User: The target is the glycine--tRNA ligase beta subunit from Caulobacteraceae, possibly just one domain.

Target: MPQLLLELLSEEIPARMQQQAGRDLERLMLDRLAEQGLLPEATKAFAGPRRLTFVAEGLPVAQADRSEERKGPRASAPEQALQGFLRSTGLTREQLTERDGVFFATLHRPGRPTAEIVAEIVPAVVRAFPWPKSMRSGAGSLRWVRPLRRILCTFDGEVAPFEIDGLASGDMTEGHRFQGSRGVPVRTPDF

Starting minibinder: SREAREALRELLRLLERRFRDRESRRYKLFRRWIRDYEERYGNPDDDFIRRLARFAERYARRR

Predicted starting complex, target first:
């Protein structure tokens, strides 16, 4: 059952902000995953003085493939219309179906691997994170409450590779593989 | 399928009864997840409905 593990290590997070930050991380991550068709079986979050942790259990390994049906010309239309439709879809005439005198194309769109989508989601969540008082220098692009020091991000036991302003994701915290959270559990229903 | 659509209706009724008065944000969130799924794949399948139901049960048990 594939697990996503995300841990954002930073300088000390004020205690009063930890619980809400954990809830915000869980909400934003889950919302972005669901938007991409990747609904986990369960999530949990932990918040501590120097880290926020998000765990998603039972994520699909990839988006499901999808099929898109595109309406084509009528069967009675000029041949030029049919040839244009075939060109635009990349299909042959034998690959079309006909219903009520109208041609239809079924286009197959393969799903993307979950790790690739996670690598896009995490930077977006970090950049949009709703800190009430950020530790930015005014002109910087990253707005985190304290300097972000390390990013642990693994899916199904392997690193989901990405960078945020030069800080690369990995599978280690302070030289050790992360096996659990050292923070306080965040109450999920408090979205 | 017809069975999946009926299961989704039942789930939405349950969500509406459990969250309407307390946390409309959660109901709206689940509705948005369903909408996003439908835009990508069409009617939700059994797997998606099962996963969504697990979240609904989890939140409903926090009374």
């Amino acid at each position: 059952m594939p697990q996503l593990l995300l841990e954002l290590l930073s300088e000390e997070i004020p205690a009063r902000m930890q619980q809400q930050a954990g809830r915000d991380l869980e909400r934003l991550m889950l919302d972005r995953l669901a938007e991409q068709g990747l609904l986990p079986e369960a999530t949990k979050a932990f918040a501590g003085p120097r880290r926020l942790t998000f765990v998603a259990e039972g994520l699909p390994v990839a988006q499901a493939d999808r099929s898109e049906e595109r309406k084509g010309p009528r069967a009675s239309a000029p041949e030029q219309a049919l040839q244009g439709f075939l060109r635009s879809t990349g299909l042959t005439r034998e690959q079309l179906t006909e219903r009520d005198g109208v041609f239809f194309a079924t286009l197959h769109r393969p799903g993307r691997p979950t790790a690739e989508i996670v690598a896009e989601i995490v930077p977006a969540v970090v950049r949009a994170f709703p800190w009430p008082k950020s530790m930015r220098s005014g002109a910087g692009s990253l707005r985190w409450v304290r300097p972000l020091r390390r990013i642990l991000c693994t899916f199904d036991g392997e690193v989901a590779p990405f960078e945020i302003d030069g800080l690369a994701s990995g599978d280690m915290t302070e030289g050790h593989r992360f096996q659990g959270s050292r923070g306080v559990p965040v109450r999920t229903p408090d979205f | 399928s017809r069975e999946a659509r009926e299961a989704l209706r039942e789930l939405l009724r349950l969500l509406e009864r459990r969250f309407r008065d307390r946390e409309s944000r959660r109901y709206k969130l689940f509705r948005r997840w369903i909408r996003d799924y439908e835009e990508r794949y069409g009617n939700p399948d059994d797997d998606f409905i099962r996963r969504l139901a697990r979240f609904a049960e989890r939140y409903a048990r926090r009374r």

How does the binder sit?

Expert: Its second and third helices face the target. Binder Trp33, Phe48 and Phe55 cover a nonpolar patch around target Leu30, Ala34, Leu39 and Pro40, while binder Arg51 hydrogen-bonds to the nearby backbone. On the flanks, binder Tyr41 meets target Ala64 and Arg66, and binder Leu29 and Tyr59 meet target Phe191. All structures and binding changes here are computed, not measured.

User: What do R32Y, R54H and F55Y do together?

Expert: This mutant is predicted to bind far worse. In the starting design, the binder's arginines form salt bridges with target Asp31 and Glu41, and Phe55 rests on target Leu30 and Pro40. The mutant has no reliable placement, and no single mutation can be blamed.

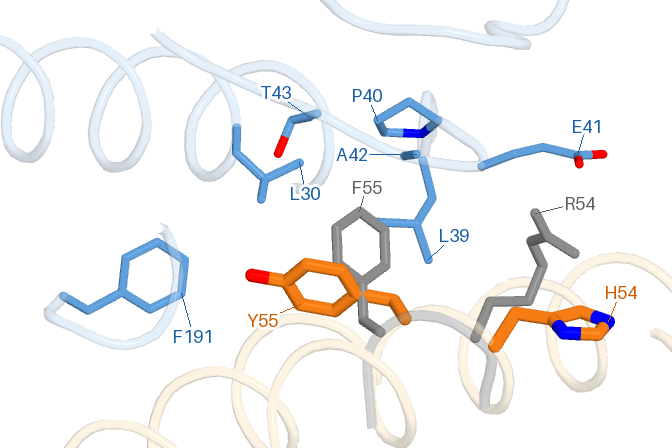
F55Y and R54H overlaid on the starting pose near target Leu30, Pro40 and Glu41, with old side chains gray, new ones orange and target residues blue. Here and below, any dashes link polar atoms that lie close in one sampled model; a bond that most other predictions lack is treated as absent in the text.

User: And Y41F?

Expert: Predicted affinity is higher, making this the current lead. Without its hydroxyl, the ring keeps target Ala64 and Arg66 and adds Gln36 and Gln63, perhaps fitting more snugly. Binder Arg40 also no longer sits near the like-charged target Arg66.

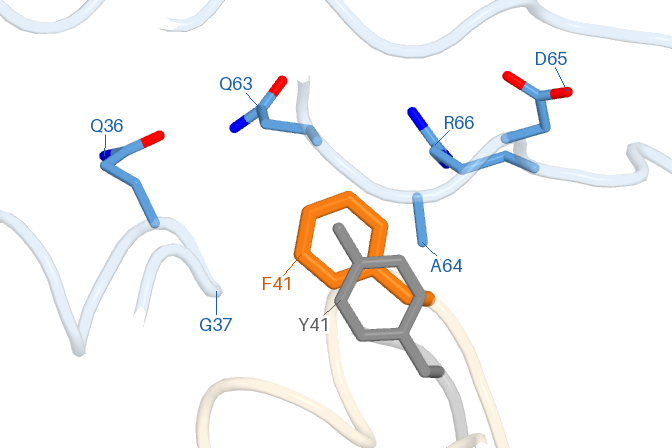
Y41F beside target Gln36, Gln63, Ala64 and Arg66.

User: What about F55Q?

Expert: It is predicted to bind much worse, with no dependable pose. Polar glutamine is probably a poor substitute for a ring covering target Leu30 and Pro40.

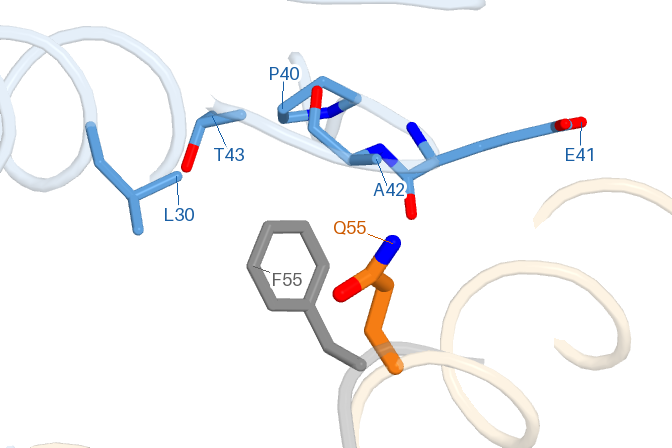
F55Q overlaid on the lead's pose near target Leu30 and Pro40.

User: How do L29M, D36A and E39R fare together?

Expert: The trio is predicted to bind better and joins the current lead. Binder Leu29 only grazes target Asp31 in the preceding lead, whereas Met29 reaches target Phe191. Ala36 rests against target Glu35, removing the aspartate's likely repulsion. Binder position 39 makes no lasting contact either way. The credit cannot be divided.

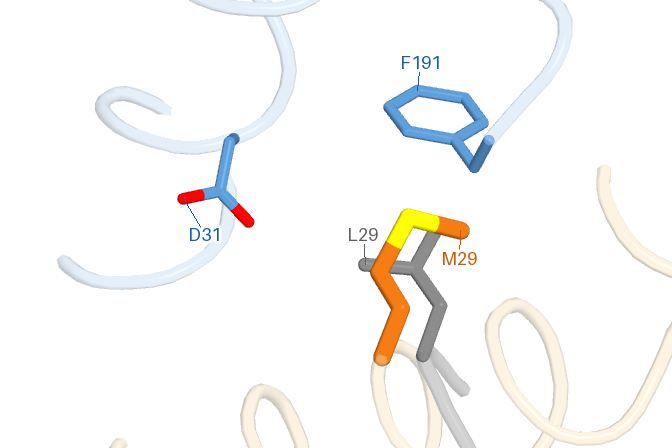
L29M with target Asp31 and Phe191.

User: What does R51V do?

Expert: Predicted affinity falls sharply. Binder Arg51 hydrogen-bonds to the backbone of target Leu39 and Gly58, lies against Pro60 and pairs with Glu41. Valine, short and uncharged, touches only Leu39.

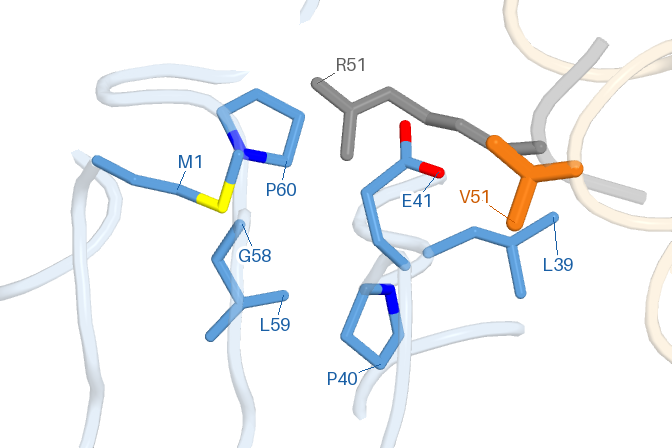
R51V near target Leu39, Glu41, Gly58 and Pro60.

User: And L52V?

Expert: This mutant is predicted to bind better and becomes the current lead. Both side chains touch target Leu39, so that contact doesn't explain the gain. The smaller residue may let the helix settle differently, since binder Arg58 gains a hydrogen bond to target Glu41's backbone.

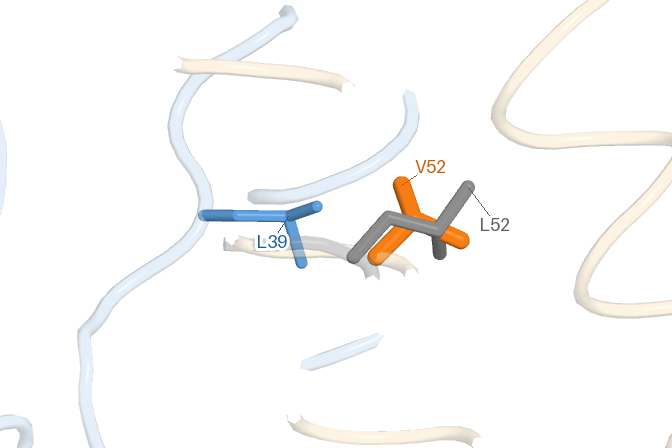
L52V next to target Leu39.

User: What happens with F19R, in the first helix?

Expert: Predicted affinity is lower. Neither residue makes sustained contact with the target, so the interface offers no explanation. Phe19 might support the binder's own fold.

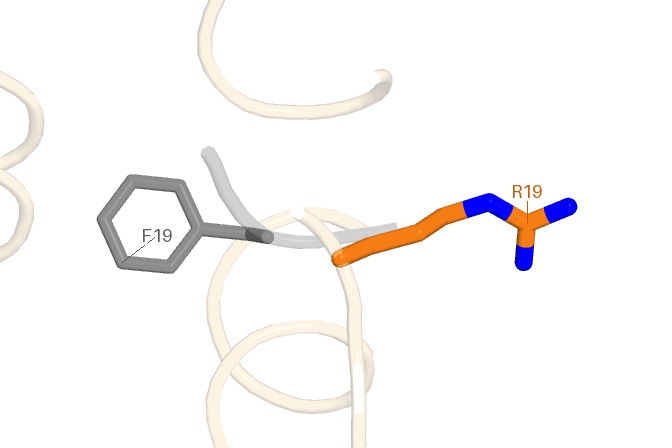
F19R with the old binder overlaid on the new pose, and no target residue close enough to draw.

User: How about W33L?

Expert: It is predicted to bind far worse. The tryptophan spans target Leu30, Ala34 and Leu39 and hydrogen-bonds to Asp31. Leucine keeps only Leu30 and Ala34, the pose moves, and binder Met29 leaves target Phe191. The large ring seems to hold this helix in place.

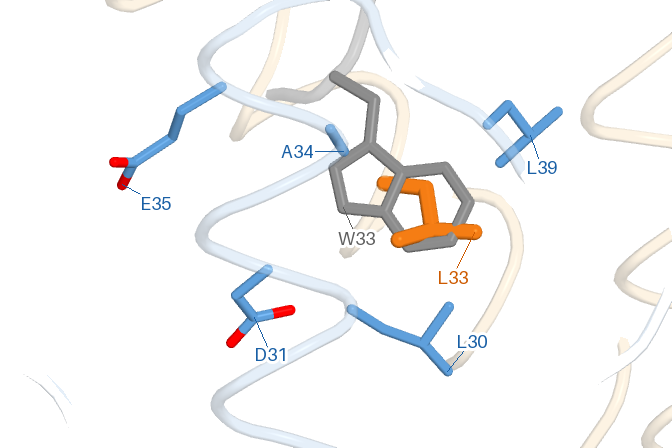
W33L among target Leu30, Asp31, Ala34 and Leu39.

User: And F48L?

Expert: The mutant is predicted to bind worse. Leucine still touches target Leu39 but loses Gly37. Glycine has no side chain, so its exposed backbone may suit a broad, flat ring.

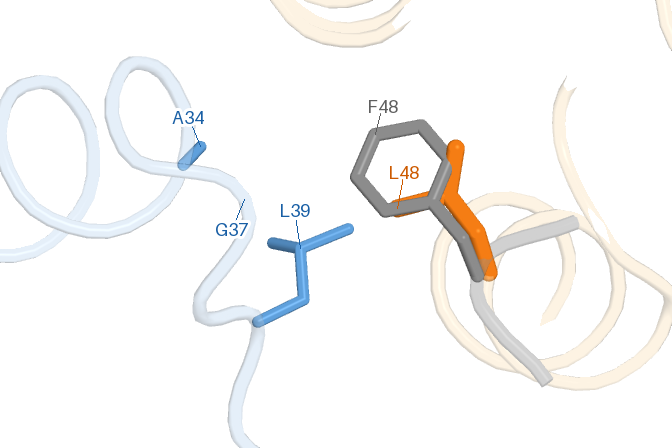
F48L near target Gly37 and Leu39.

User: What does R54I change?

Expert: Predicted affinity is about the same, so the current lead stays. The salt bridge to target Glu41 gives way to a glancing contact. It may be dispensable because binder Arg50 and Arg51 also pair with that glutamate in the lead.

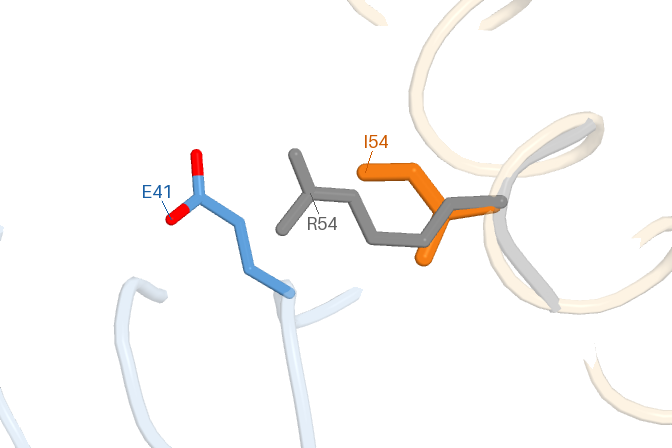
R54I beside target Glu41.

User: What about R51A?

Expert: It is predicted to bind much worse. Like valine, alanine keeps target Leu39 but loses the backbone hydrogen bonds, Pro60 and the Glu41 salt bridge. Both results suggest that this site needs arginine's reach and polar tip.

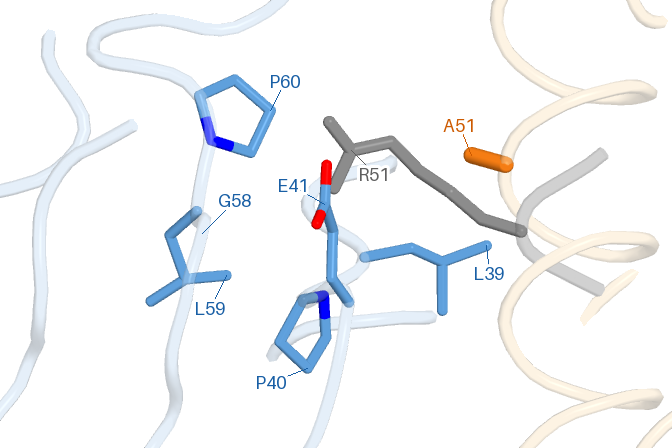
R51A near target Leu39, Glu41, Gly58 and Pro60.

User: And F48Y?

Expert: Predicted affinity is essentially unchanged, and the lead keeps Phe48. Tyrosine preserves the contacts with target Gly37 and Leu39 and adds a hydrogen bond to Ala34's backbone, without evident benefit. The ring appears to be what matters.

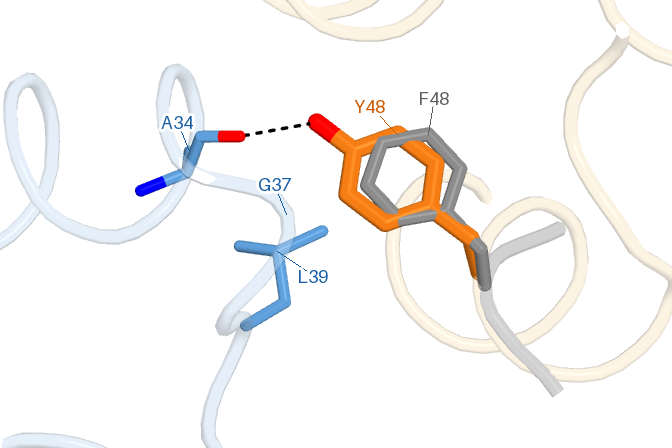
F48Y with target Ala34, Gly37 and Leu39.

User: How does F41Q fare?

Expert: Predicted affinity is far lower. Glutamine only brushes target Gln36, Gln63, Ala64 and Arg66, where phenylalanine sits firmly, and binder Arg40, Arg50 and Arg58 lose polar contacts. Though largely polar, these target residues probably offer their carbon atoms as a surface for a ring.

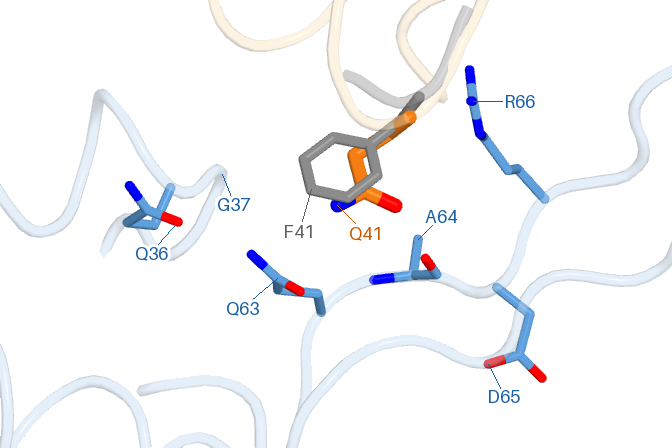
F41Q beside target Gln36, Gln63, Ala64 and Arg66.

User: What about R25K, in the second helix?

Expert: It is predicted to bind about equally well, leaving the current lead in place. Either side chain lies against target Phe191, so a long, positively charged residue seems sufficient.

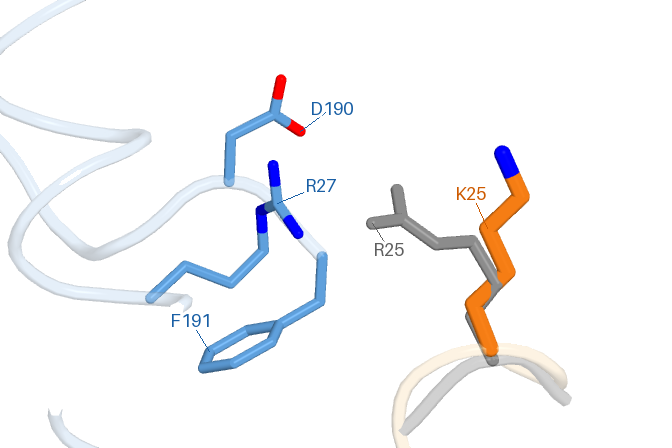
R25K near target Arg27, Asp190 and Phe191.

User: What do R40N, A53L and Y59R do together?

Expert: The combination is predicted to bind worse. Binder Asn40 loses the arginine's hydrogen bond to target Glu35's backbone and its contact with Gln36. Arg59 trades target Thr188 for Asp190, keeping Phe191 and bonding to its backbone. Neither residue at binder position 53 engages the target consistently. Their separate effects are unknown.

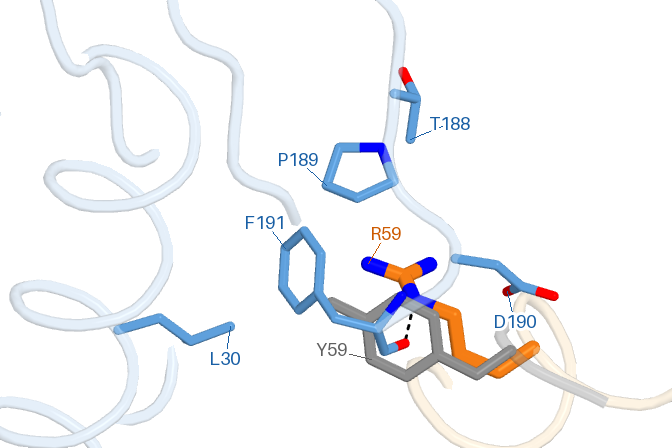
Y59R near target Thr188, Asp190 and Phe191.

User: And M29A?

Expert: Predicted affinity drops. Alanine loses target Phe191 and merely grazes Asp31, and binder Tyr59 loses Phe191 too. Methionine's length probably helps hold this edge together.

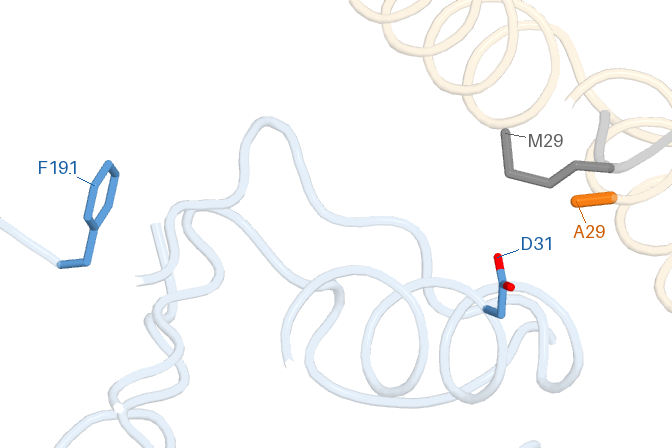
M29A with target Asp31 and Phe191.

User: Which design comes out best, and what does this target want?

Expert: The best carries L29M, D36A, E39R, Y41F and L52V, and is predicted to bind far better than the start.

Final design: SREAREALRELLRLLERRFRDRESRRYKMFRRWIRAYERRFGNPDDDFIRRVARFAERYARRR

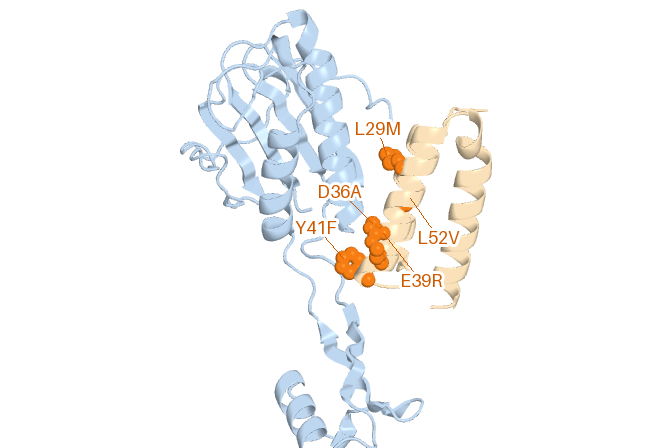
The final complex, with the target pale blue, the binder pale orange and side chains that differ from the start as orange spheres.

The predictions favor aromatic rings over the target's Leu30, Leu39 and Pro40 patch: binder Trp33, Phe55, and phenylalanine or tyrosine at 48. Beside them, binder Arg51 should stay to grip the target's backbone and Glu41, with valine preferred to leucine at binder position 52. On the flanks, they favor binder Phe41 against the target's Gln63 to Arg66 stretch and binder Met29 against target Phe191. An uncharged binder residue at 36, facing target Glu35, also looks useful, though that evidence comes from a combined mutant.

Binder positions 25 and 54 tolerate lysine and isoleucine, respectively. The changes to avoid, by these predictions, are shortening binder Arg51 or Met29, swapping the interface rings for leucine or glutamine, and putting arginine in place of binder Phe19, even though it lies away from the target.